User: The target is a hydrogenase protein from unclassified Candidatus Bathyarchaeota, possibly just one domain, and the binder is an antibody Fv.

Target sequence: MCLAVPGLVESVAGRTAVVDFGGVKREAVVDLMEPGAVKPGVYVLVHTGFVIQILDRREAEETLELWREVLRNVEPYGEL

Starting heavy and light chains: VH: QVQLQESGPGLVAPSQSLSITCTVSGFSPTNPVDNWVRQPPGKGLEWLGMINSGGARIYNSALKSRLSISKDNSKSQVFLKMNSLHTDDTARYYCARGEGPDSLYWGQGTTLTVSS VL: DIVLTQSPASLSASVGETVTITCRASGNVLKAFAWYQQKQGKSPQLLVYYISNLADGVPSRFSGSGSGTQYSLKINSLQPDDFGSYYCQHFLFGPVTFGGGTKLEIK

Predicted complex (target, then binder):
């Protein structure tokens, strides 16, 4: 099982978005979303290198709160 | 095609430690995430933890003080260690690898009996 | 941690019937939600991912639905091969959790 993680879309070029996961930027494929729906400034849920959902503001905030809680439980010696 | 096989001690006394090895074979082209899941006899699935390709680890909150997950990429092996075993740790232990949106592979599991 | 409460715990039904299994989450799991099937003596297998996407090889008589905290798995026209246990699961980062399971028995 891979985890789904929230991020903020910074830019979109073709079939790929640059997503900011709190300072760490990675590319994600947008092919699972409706064309044009992924835009800079929206929050998204990413799984396995794919954008799988666009989040509204409330969903994004709840998800980020959970994400912060999880980070307190990550092993310190995991290659962060 | 990815294949997973668990290898463990079968029988362990209470208070001792468990070590189980998951050996992964086959192609893994992406950033895989390896998971440990257990199932006590006649009961449901319990997720134990995971390790990603970069070595980051997340554990079941109730068990994290007793769990350690590690890997050796040169041998394609993932390890589960659990300390301070109780009889209720008796279960079938599975490893599972996620590679994509719908890409999840399971081992056949290995049975651990903790006998007092 | 998000807790998944699955119901019913067990269910008996006849071939050809339609059954629905439900899963309630203690928090919104978004599309980070899946269903697993486990036949007796076998490893679990992915059945549905992202709420409603069928895994490869899964017959179209299976369907998943839901949003927020309420999710369902529906099996239309139940077949003998469908008996076994079913588990809901979330993977919204952090501790992954499974529902308690539903044992489906064919009359």
């Amino acid at each position: 099982m891979c985890l789904a993680v929230p991020g903020l879309v910074e830019s979109v070029a073709g079939r790929t978005a640059v997503v900011d996961f709190g300072g760490v930027k990675r590319e994600a494929v947008v092919d699972l979303m409706e064309p044009g729906a992924v835009k800079p400034g929206v929050y998204v849920l990413v799984h396995t290198g794919f954008v799988i959902q666009i989040l509204d503001r409330r969903e994004a905030e709840e998800t980020l709160e959970l994400w912060r809680e999880v980070l307190r439980n990550v092993e310190p010696y995991g290659e962060l | 095609q990815v294949q997973l096989q668990e290898s463990g001690p079968g029988l362990v006394a209470p208070s001792q430690s468990l070590s189980i090895t998951c050996t992964v074979s086959g192609f893994s082209p992406t950033n895989p995430v390896d998971n440990w899941v257990r199932q006590p006899p006649g009961k449901g699935l319990e997720w134990l933890g995971m390790i990603n390709s970069g070595g980051a680890r997340i554990y079941n909150s109730a068990l994290k003080s007793r769990l350690s997950i590690s890997k050796d990429n040169s041998k394609s092996q993932v390890f589960l260690k659990m300390n301070s075993l109780h009889t209720d740790d008796t279960a079938r232990y599975y490893c599972a690898r996620g590679e994509g949106p719908d890409s999840l592979y399971w081992g056949q599991g290995t049975t651990l009996t903790v006998s007092s | 941690d998000i807790v998944l409460t699955q119901s019913p715990a067990s269910l008996s039904a006849s071939v050809g019937e339609t059954v629905t299994i439900t899963c309630r989450a203690s928090g919104n799991v978004l599309k980070a939600f899946a269903w697993y099937q486990q036949k007796q003596g076998k490893s679990p297998q992915l059945l549905v991912y992202y709420i409603s996407n069928l895994a490869d090889g899964v017959p179209s008589r299976f369907s998943g639905s839901g949003s927020g905290t309420q999710y369902s798995l529906k099996i239309n026209s139940l077949q003998p091969d469908d008996f076994g246990s079913y588990y809901c699961q979330h993977f919204l980062f952090g501790p992954v959790t499974f529902g308690g399971g539903t044992k489906l028995e064919i009359k």

Where does the antibody sit?

Advisor: It surrounds the target's N-terminus, M1 to A4, and reaches strand residues such as L45, H47 and Q53, a helix bearing T63 and L66, and a loop at E75. Numbering is sequential along each chain. All structures and outcomes here are computed, with no experiment behind them.

User: Would the light L30V candidate outcompete the starting sequence?

Advisor: No, it is predicted to lose. In CDR-L1, both leucine and valine lie against target L45, Q53, L55 and E59, so the contacts alone don't explain the drop. The shorter valine may fit less snugly. The start remains the parent sequence.

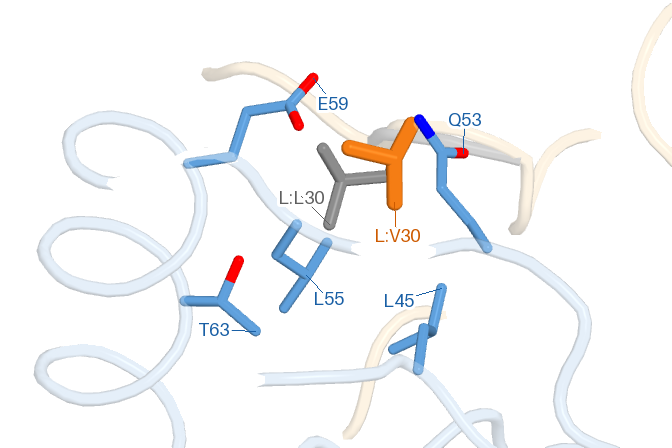
Light L30V beside target L45, Q53, L55, E59 and T63, with the old side chain gray, the new orange and target residues blue. These views use one predicted model apiece and draw its polar contacts as dashes; the discussion ignores those that don't recur across predictions.

User: Tell me whether heavy A56G leaves binding better or worse.

Advisor: Far worse, by prediction. This CDR-H2 alanine has no lasting target contact; glycine grazes target L32, and the antibody docks differently. Added backbone freedom may unsettle the loop. Alanine stays.

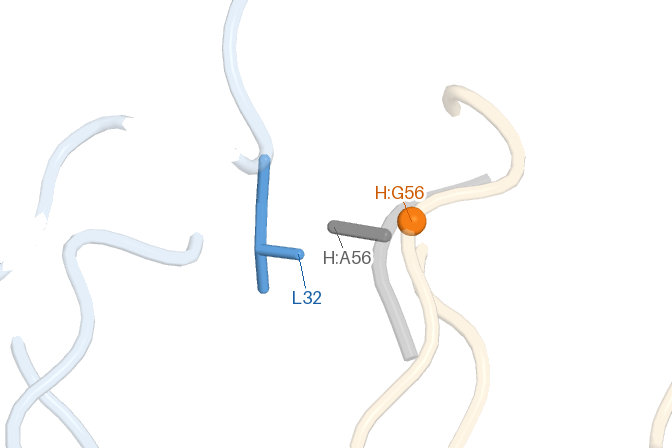
Heavy A56G near target L32, with the old binder overlaid on the new pose.

User: Does light Y50L do anything to binding?

Advisor: Yes, it weakens predicted binding. The CDR-L2 tyrosine hydrogen-bonds to target H47 and rests against both H47 and I52. Leucine keeps only I52, suggesting that the polar aromatic side chain suits the histidine. Heavy I58 gains target L3, but heavy P101 loses target T48 and light L30 loses target L55. Tyrosine stays.

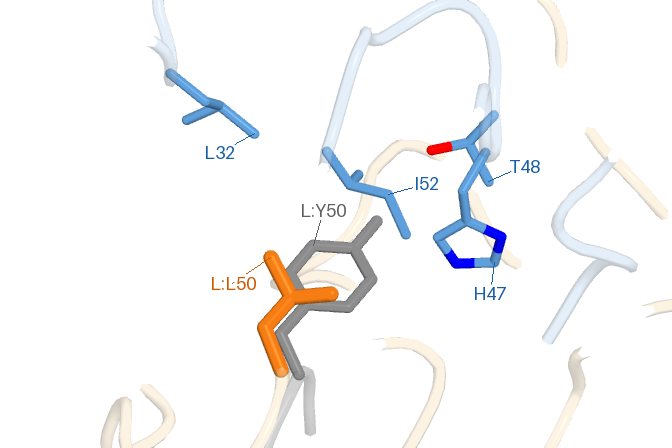
Light Y50L beside target L32, H47, T48 and I52.

User: Would a candidate with heavy R57K, heavy L104P and light L92N outcompete the parent sequence?

Advisor: No, it is expected to lose badly. The original residues contact target E75, M1 and L45, respectively. The candidate has no reliable docking arrangement, so its contacts are unknown and no single substitution can be blamed. None is kept.

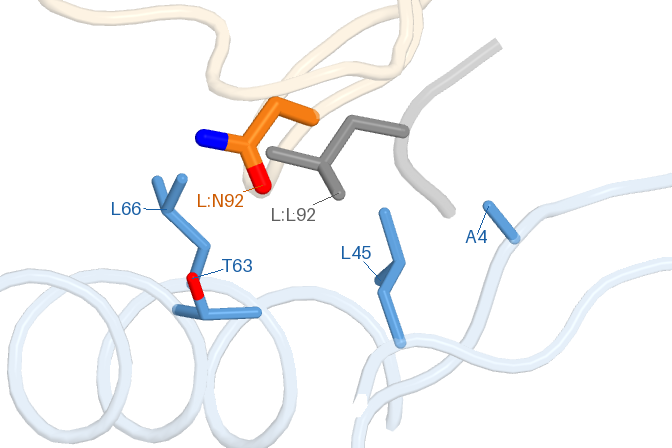
Light L92N overlaid on the earlier pose, near target A4, L45, T63 and L66.

User: Is binding better or worse with heavy L104M, light K31V and light Q89F?

Advisor: Much worse, as modelled. Heavy L104 and light Q89 both touch target M1, while light K31 meets target Q53 through packing and a backbone hydrogen bond. This candidate cannot be placed confidently. Crowding around target M1 is possible, but the three effects are inseparable, and all three substitutions are dropped.

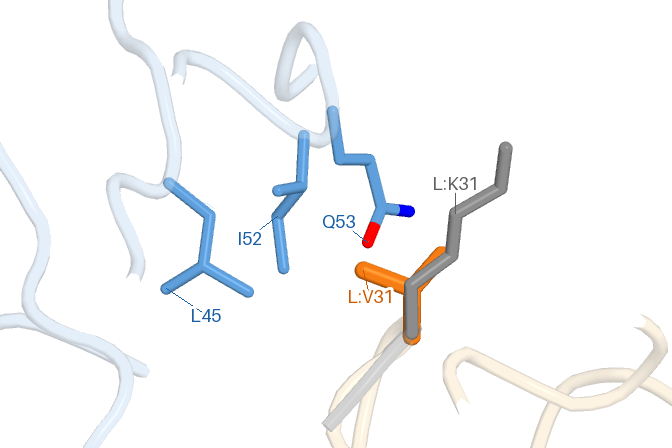
Light K31V overlaid on the earlier pose, near target L45, I52 and Q53.

User: Do heavy P101F, light G94D and light V96S together affect binding?

Advisor: Yes, predicted binding weakens sharply, and the pose changes. Heavy 101 in CDR-H3 moves from target T48 and F50 to L45, T63 and L66. Light 94 and 96 in CDR-L3, formerly skimming target L3, end up by target T48. Polar groups may suit that leucine's surroundings poorly, though no substitution is isolated. The parent sequence stands.

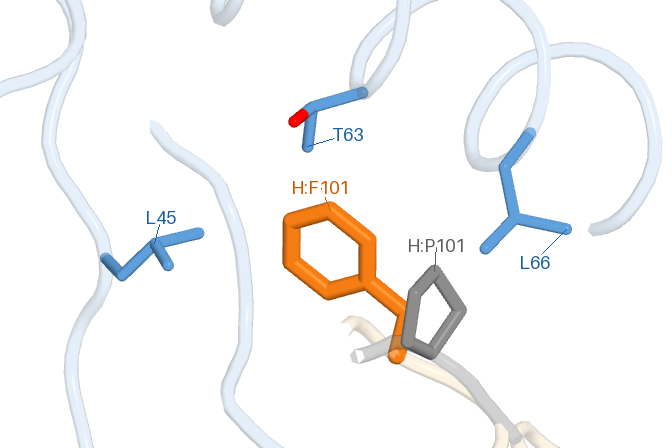
Heavy P101F near target L45, T63 and L66, with the old binder overlaid on the new pose.

User: Would light F91D outcompete the parent sequence?

Advisor: No, the prediction has it losing. Phenylalanine nestles against target L3, A4 and H47. Aspartate retains L3 and the backbone bond to A4, and adds hydrogen bonds to target H47 and the C2 backbone, while packing around target M1 rearranges. Those bonds probably fail to repay the cost of burying a charge and losing the ring. Phenylalanine stays.

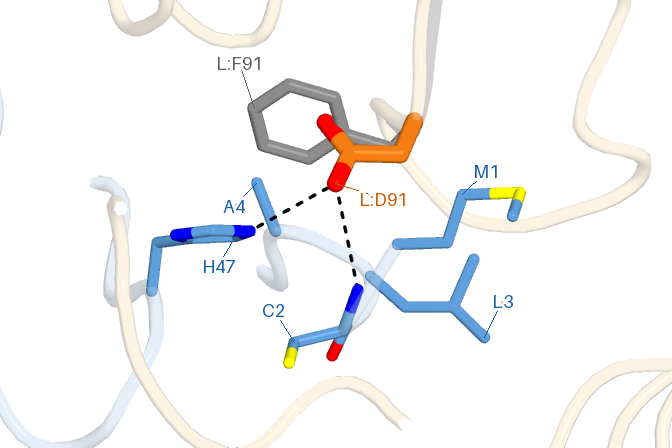
Light F91D among target M1, C2, L3, A4 and H47.

User: Tell me whether heavy G54E makes binding better or worse.

Advisor: Better, by prediction. The CDR-H2 glycine only brushes target E79, whereas glutamate forms a salt bridge with target R26. Pairing opposite charges at a little-used position plausibly explains the gain. This candidate becomes the parent sequence.

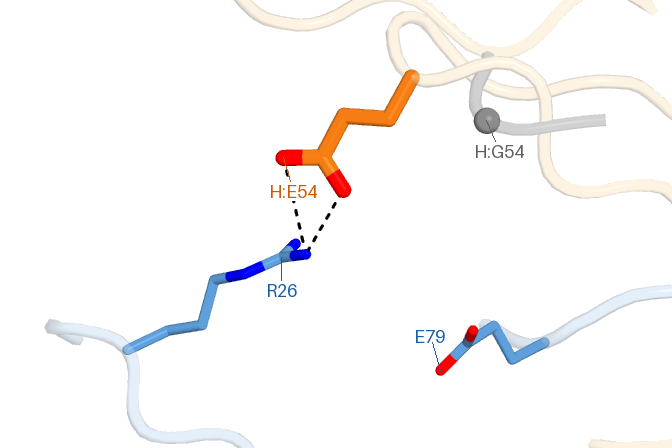
Heavy G54E with target R26 and E79.

User: Does heavy Y59D do anything to binding?

Advisor: Yes, it greatly weakens modelled binding. This CDR-H2 tyrosine has no persistent target contact in the parent sequence, yet aspartate leaves no dependable pose. Direct contacts don't explain that; the ring may support the antibody's own structure. Tyrosine stays.

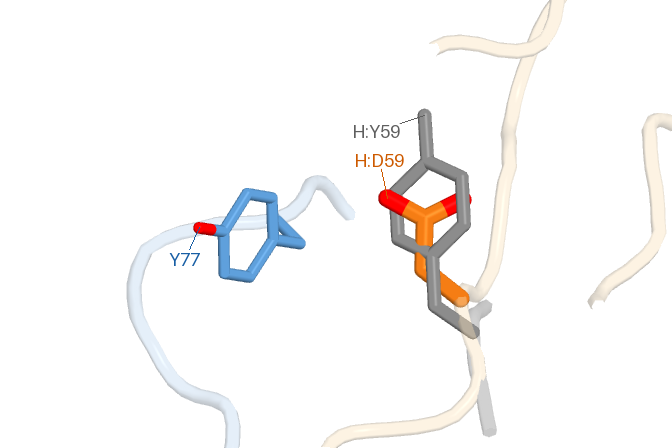
Heavy Y59D overlaid on the earlier pose, near target Y77.

User: Would light F93W outcompete the parent sequence?

Advisor: No, it is predicted to lose by a wide margin. The CDR-L3 phenylalanine lies against target V5, P6, T63, L66, W67 and V70, and its backbone hydrogen-bonds to that of target A4. Tryptophan yields no trustworthy placement, perhaps because the larger ring lacks room. It is discarded.

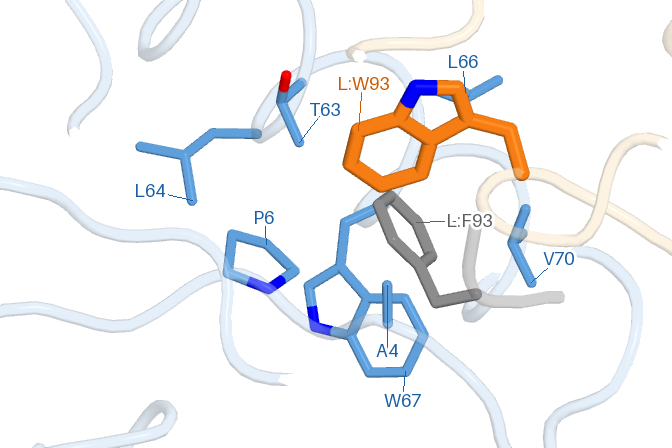
Light F93W overlaid on the earlier pose, near target A4, P6, T63, L66, W67 and V70.

User: Does light F93G leave binding better or worse?

Advisor: Better, as computed. Glycine gives up all the ring's packing but preserves the backbone bond to target A4. Light L92 now reaches target T63 and L66, and heavy R57 settles against target E75, although the heavy E54 salt bridge and light L30's contact with target L55 disappear. Removing bulk may let CDR-L3 seat more comfortably against the helix. The substitution joins heavy G54E in the parent sequence.

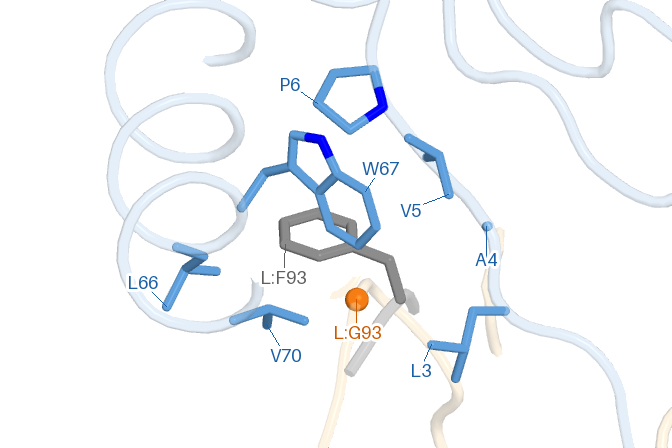
Light F93G beside target L3, A4, V5, P6, L66, W67 and V70.

User: Does heavy A56R affect binding at all?

Advisor: Yes, it weakens predicted binding. Alanine now lightly touches target V74, E75 and Y77. Arginine presses against V74 and heavy I58 gains target V70, but heavy P101 loses target F50 and light L30 loses target T63. Since glycine also loses, this position may favor a small residue that still restrains the backbone. Alanine stays.

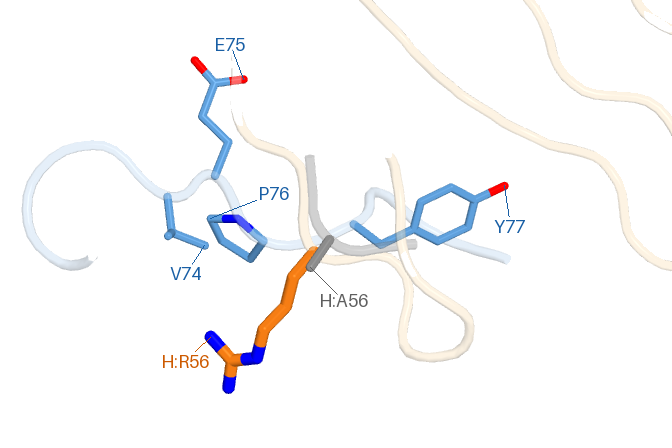
Heavy A56R beside target V74, E75, P76 and Y77.

User: Would heavy E54D outcompete the parent sequence?

Advisor: Plausibly not; they are predicted to be evenly matched. Glutamate here only skims target Y77, and aspartate skims target R26 and Y77. With the salt bridge already absent, shortening the acid probably costs little. Glutamate stays.

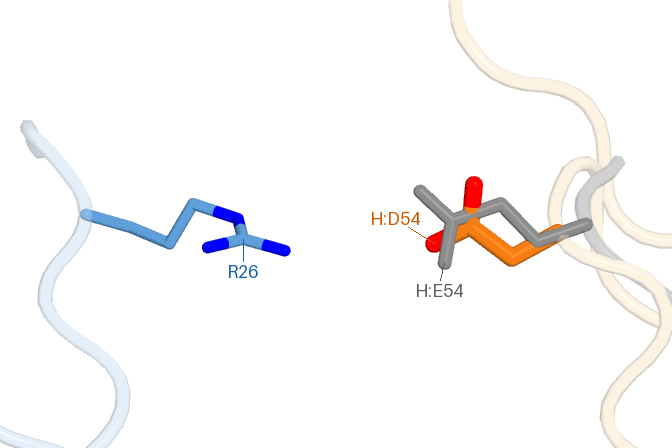
Heavy E54D near target R26.

User: Tell me whether heavy M50Q, light K31R and light V96I leave binding better or worse.

Advisor: Neither; modelled binding is about equal. Heavy Q50 keeps target L3 and adds a hydrogen bond to the target M1 backbone. Light R31 keeps target Q53 and adds packing and a hydrogen bond at target I52. Light I96 firms up glancing contacts with target M1 and L3. The heavy E54 salt bridge returns, while heavy W47 loses target M1 and light L30 loses target T63. Gains and costs may cancel, and the parent sequence is unchanged.

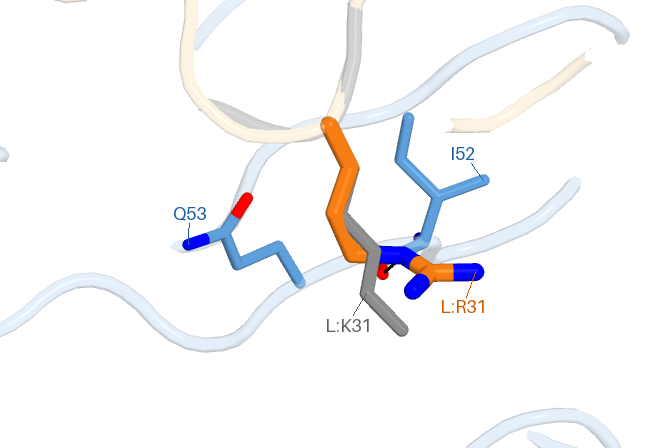
Light K31R beside target I52 and Q53.

User: Do heavy L104W, light L92I and light G94A do anything to binding?

Advisor: Yes, they strengthen predicted binding. Heavy W104 in CDR-H3 keeps leucine's contact with target M1 and extends to target H47. Light I92 retains target L45, T63 and L66, and light A94, like glycine, only grazes target L3 and V70. Light I2 gains target L66, while light L30 loses target T63 and light Q89 loses target M1. The broad tryptophan ring may help, but credit belongs to the set, which enters the parent sequence.

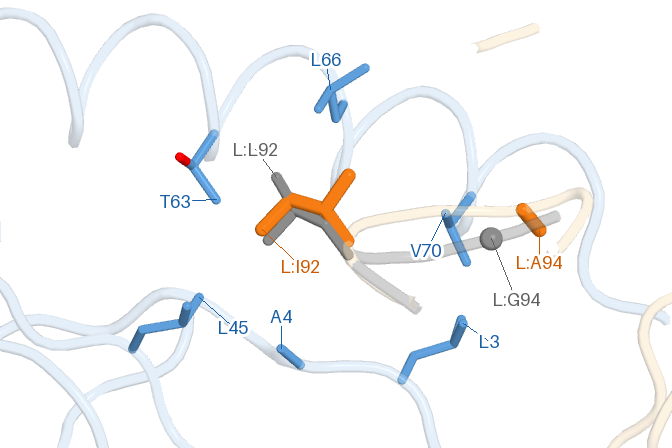
Light L92I and G94A with target L3, A4, L45, T63, L66 and V70.

User: Would heavy V33F outcompete the parent sequence?

Advisor: Plausibly not; the predictions look level. Both CDR-H1 residues rest against target C2, and light F98 loses target M1. The larger ring finds no new partner, so it seems to add little. Valine stays.

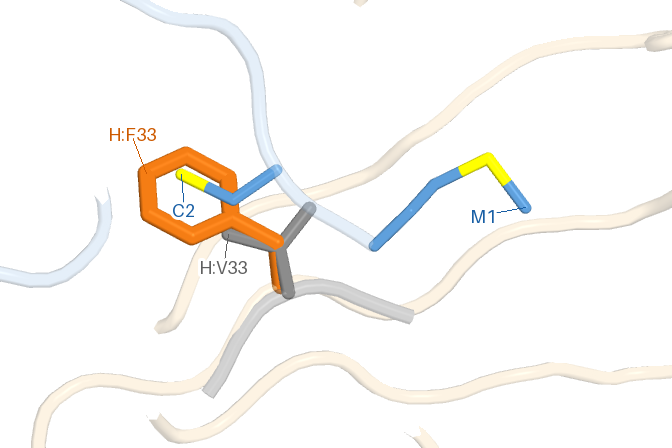
Heavy V33F beside target M1 and C2.

User: Which design is best overall?

Advisor: The one carrying heavy G54E and L104W with light L92I, F93G and G94A. It is predicted to bind far better than the start, with a confidently modelled interface.

Its sequence: VH: QVQLQESGPGLVAPSQSLSITCTVSGFSPTNPVDNWVRQPPGKGLEWLGMINSEGARIYNSALKSRLSISKDNSKSQVFLKMNSLHTDDTARYYCARGEGPDSWYWGQGTTLTVSS VL: DIVLTQSPASLSASVGETVTITCRASGNVLKAFAWYQQKQGKSPQLLVYYISNLADGVPSRFSGSGSGTQYSLKINSLQPDDFGSYYCQHFIGAPVTFGGGTKLEIK

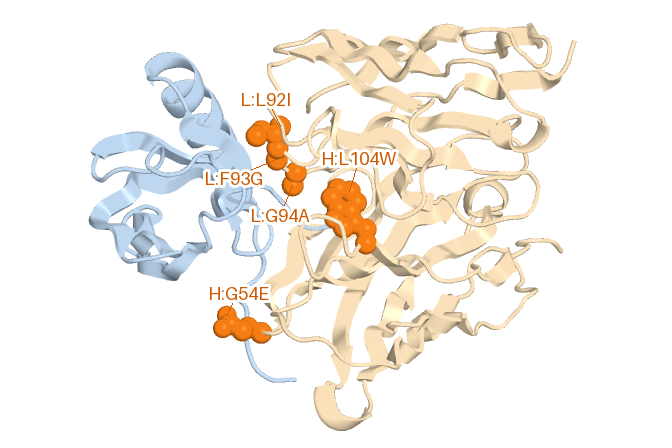
The final complex, with the target pale blue, the binder pale orange and side chains that differ from the start as orange spheres.

User: What does this target want from a binder?

Advisor: The predictions favor a mostly hydrophobic enclosure for its N-terminus. Heavy W104, heavy W106 and light F98 surround target M1, whose backbone hydrogen-bonds to heavy N35, while heavy V33 and M50 cover target C2 and L3. Aromatic residues at light 50 and 91 suit target H47, and light F91 also pairs its backbone with target A4.

Along the target's strands and helix, they favor leucine over valine at light 30, a branched hydrophobic residue at light 92 and glycine at light 93. Heavy R57, Y59 and K64 hold target E75 in the final complex. Either acid serves at heavy 54, though the salt bridge to target R26 comes and goes and is absent at the end.

They disfavor tryptophan at light 93, leucine at light 50, aspartate at light 91 or heavy 59, and glycine or arginine in place of heavy A56. Overall fit appears to matter more than extra contacts.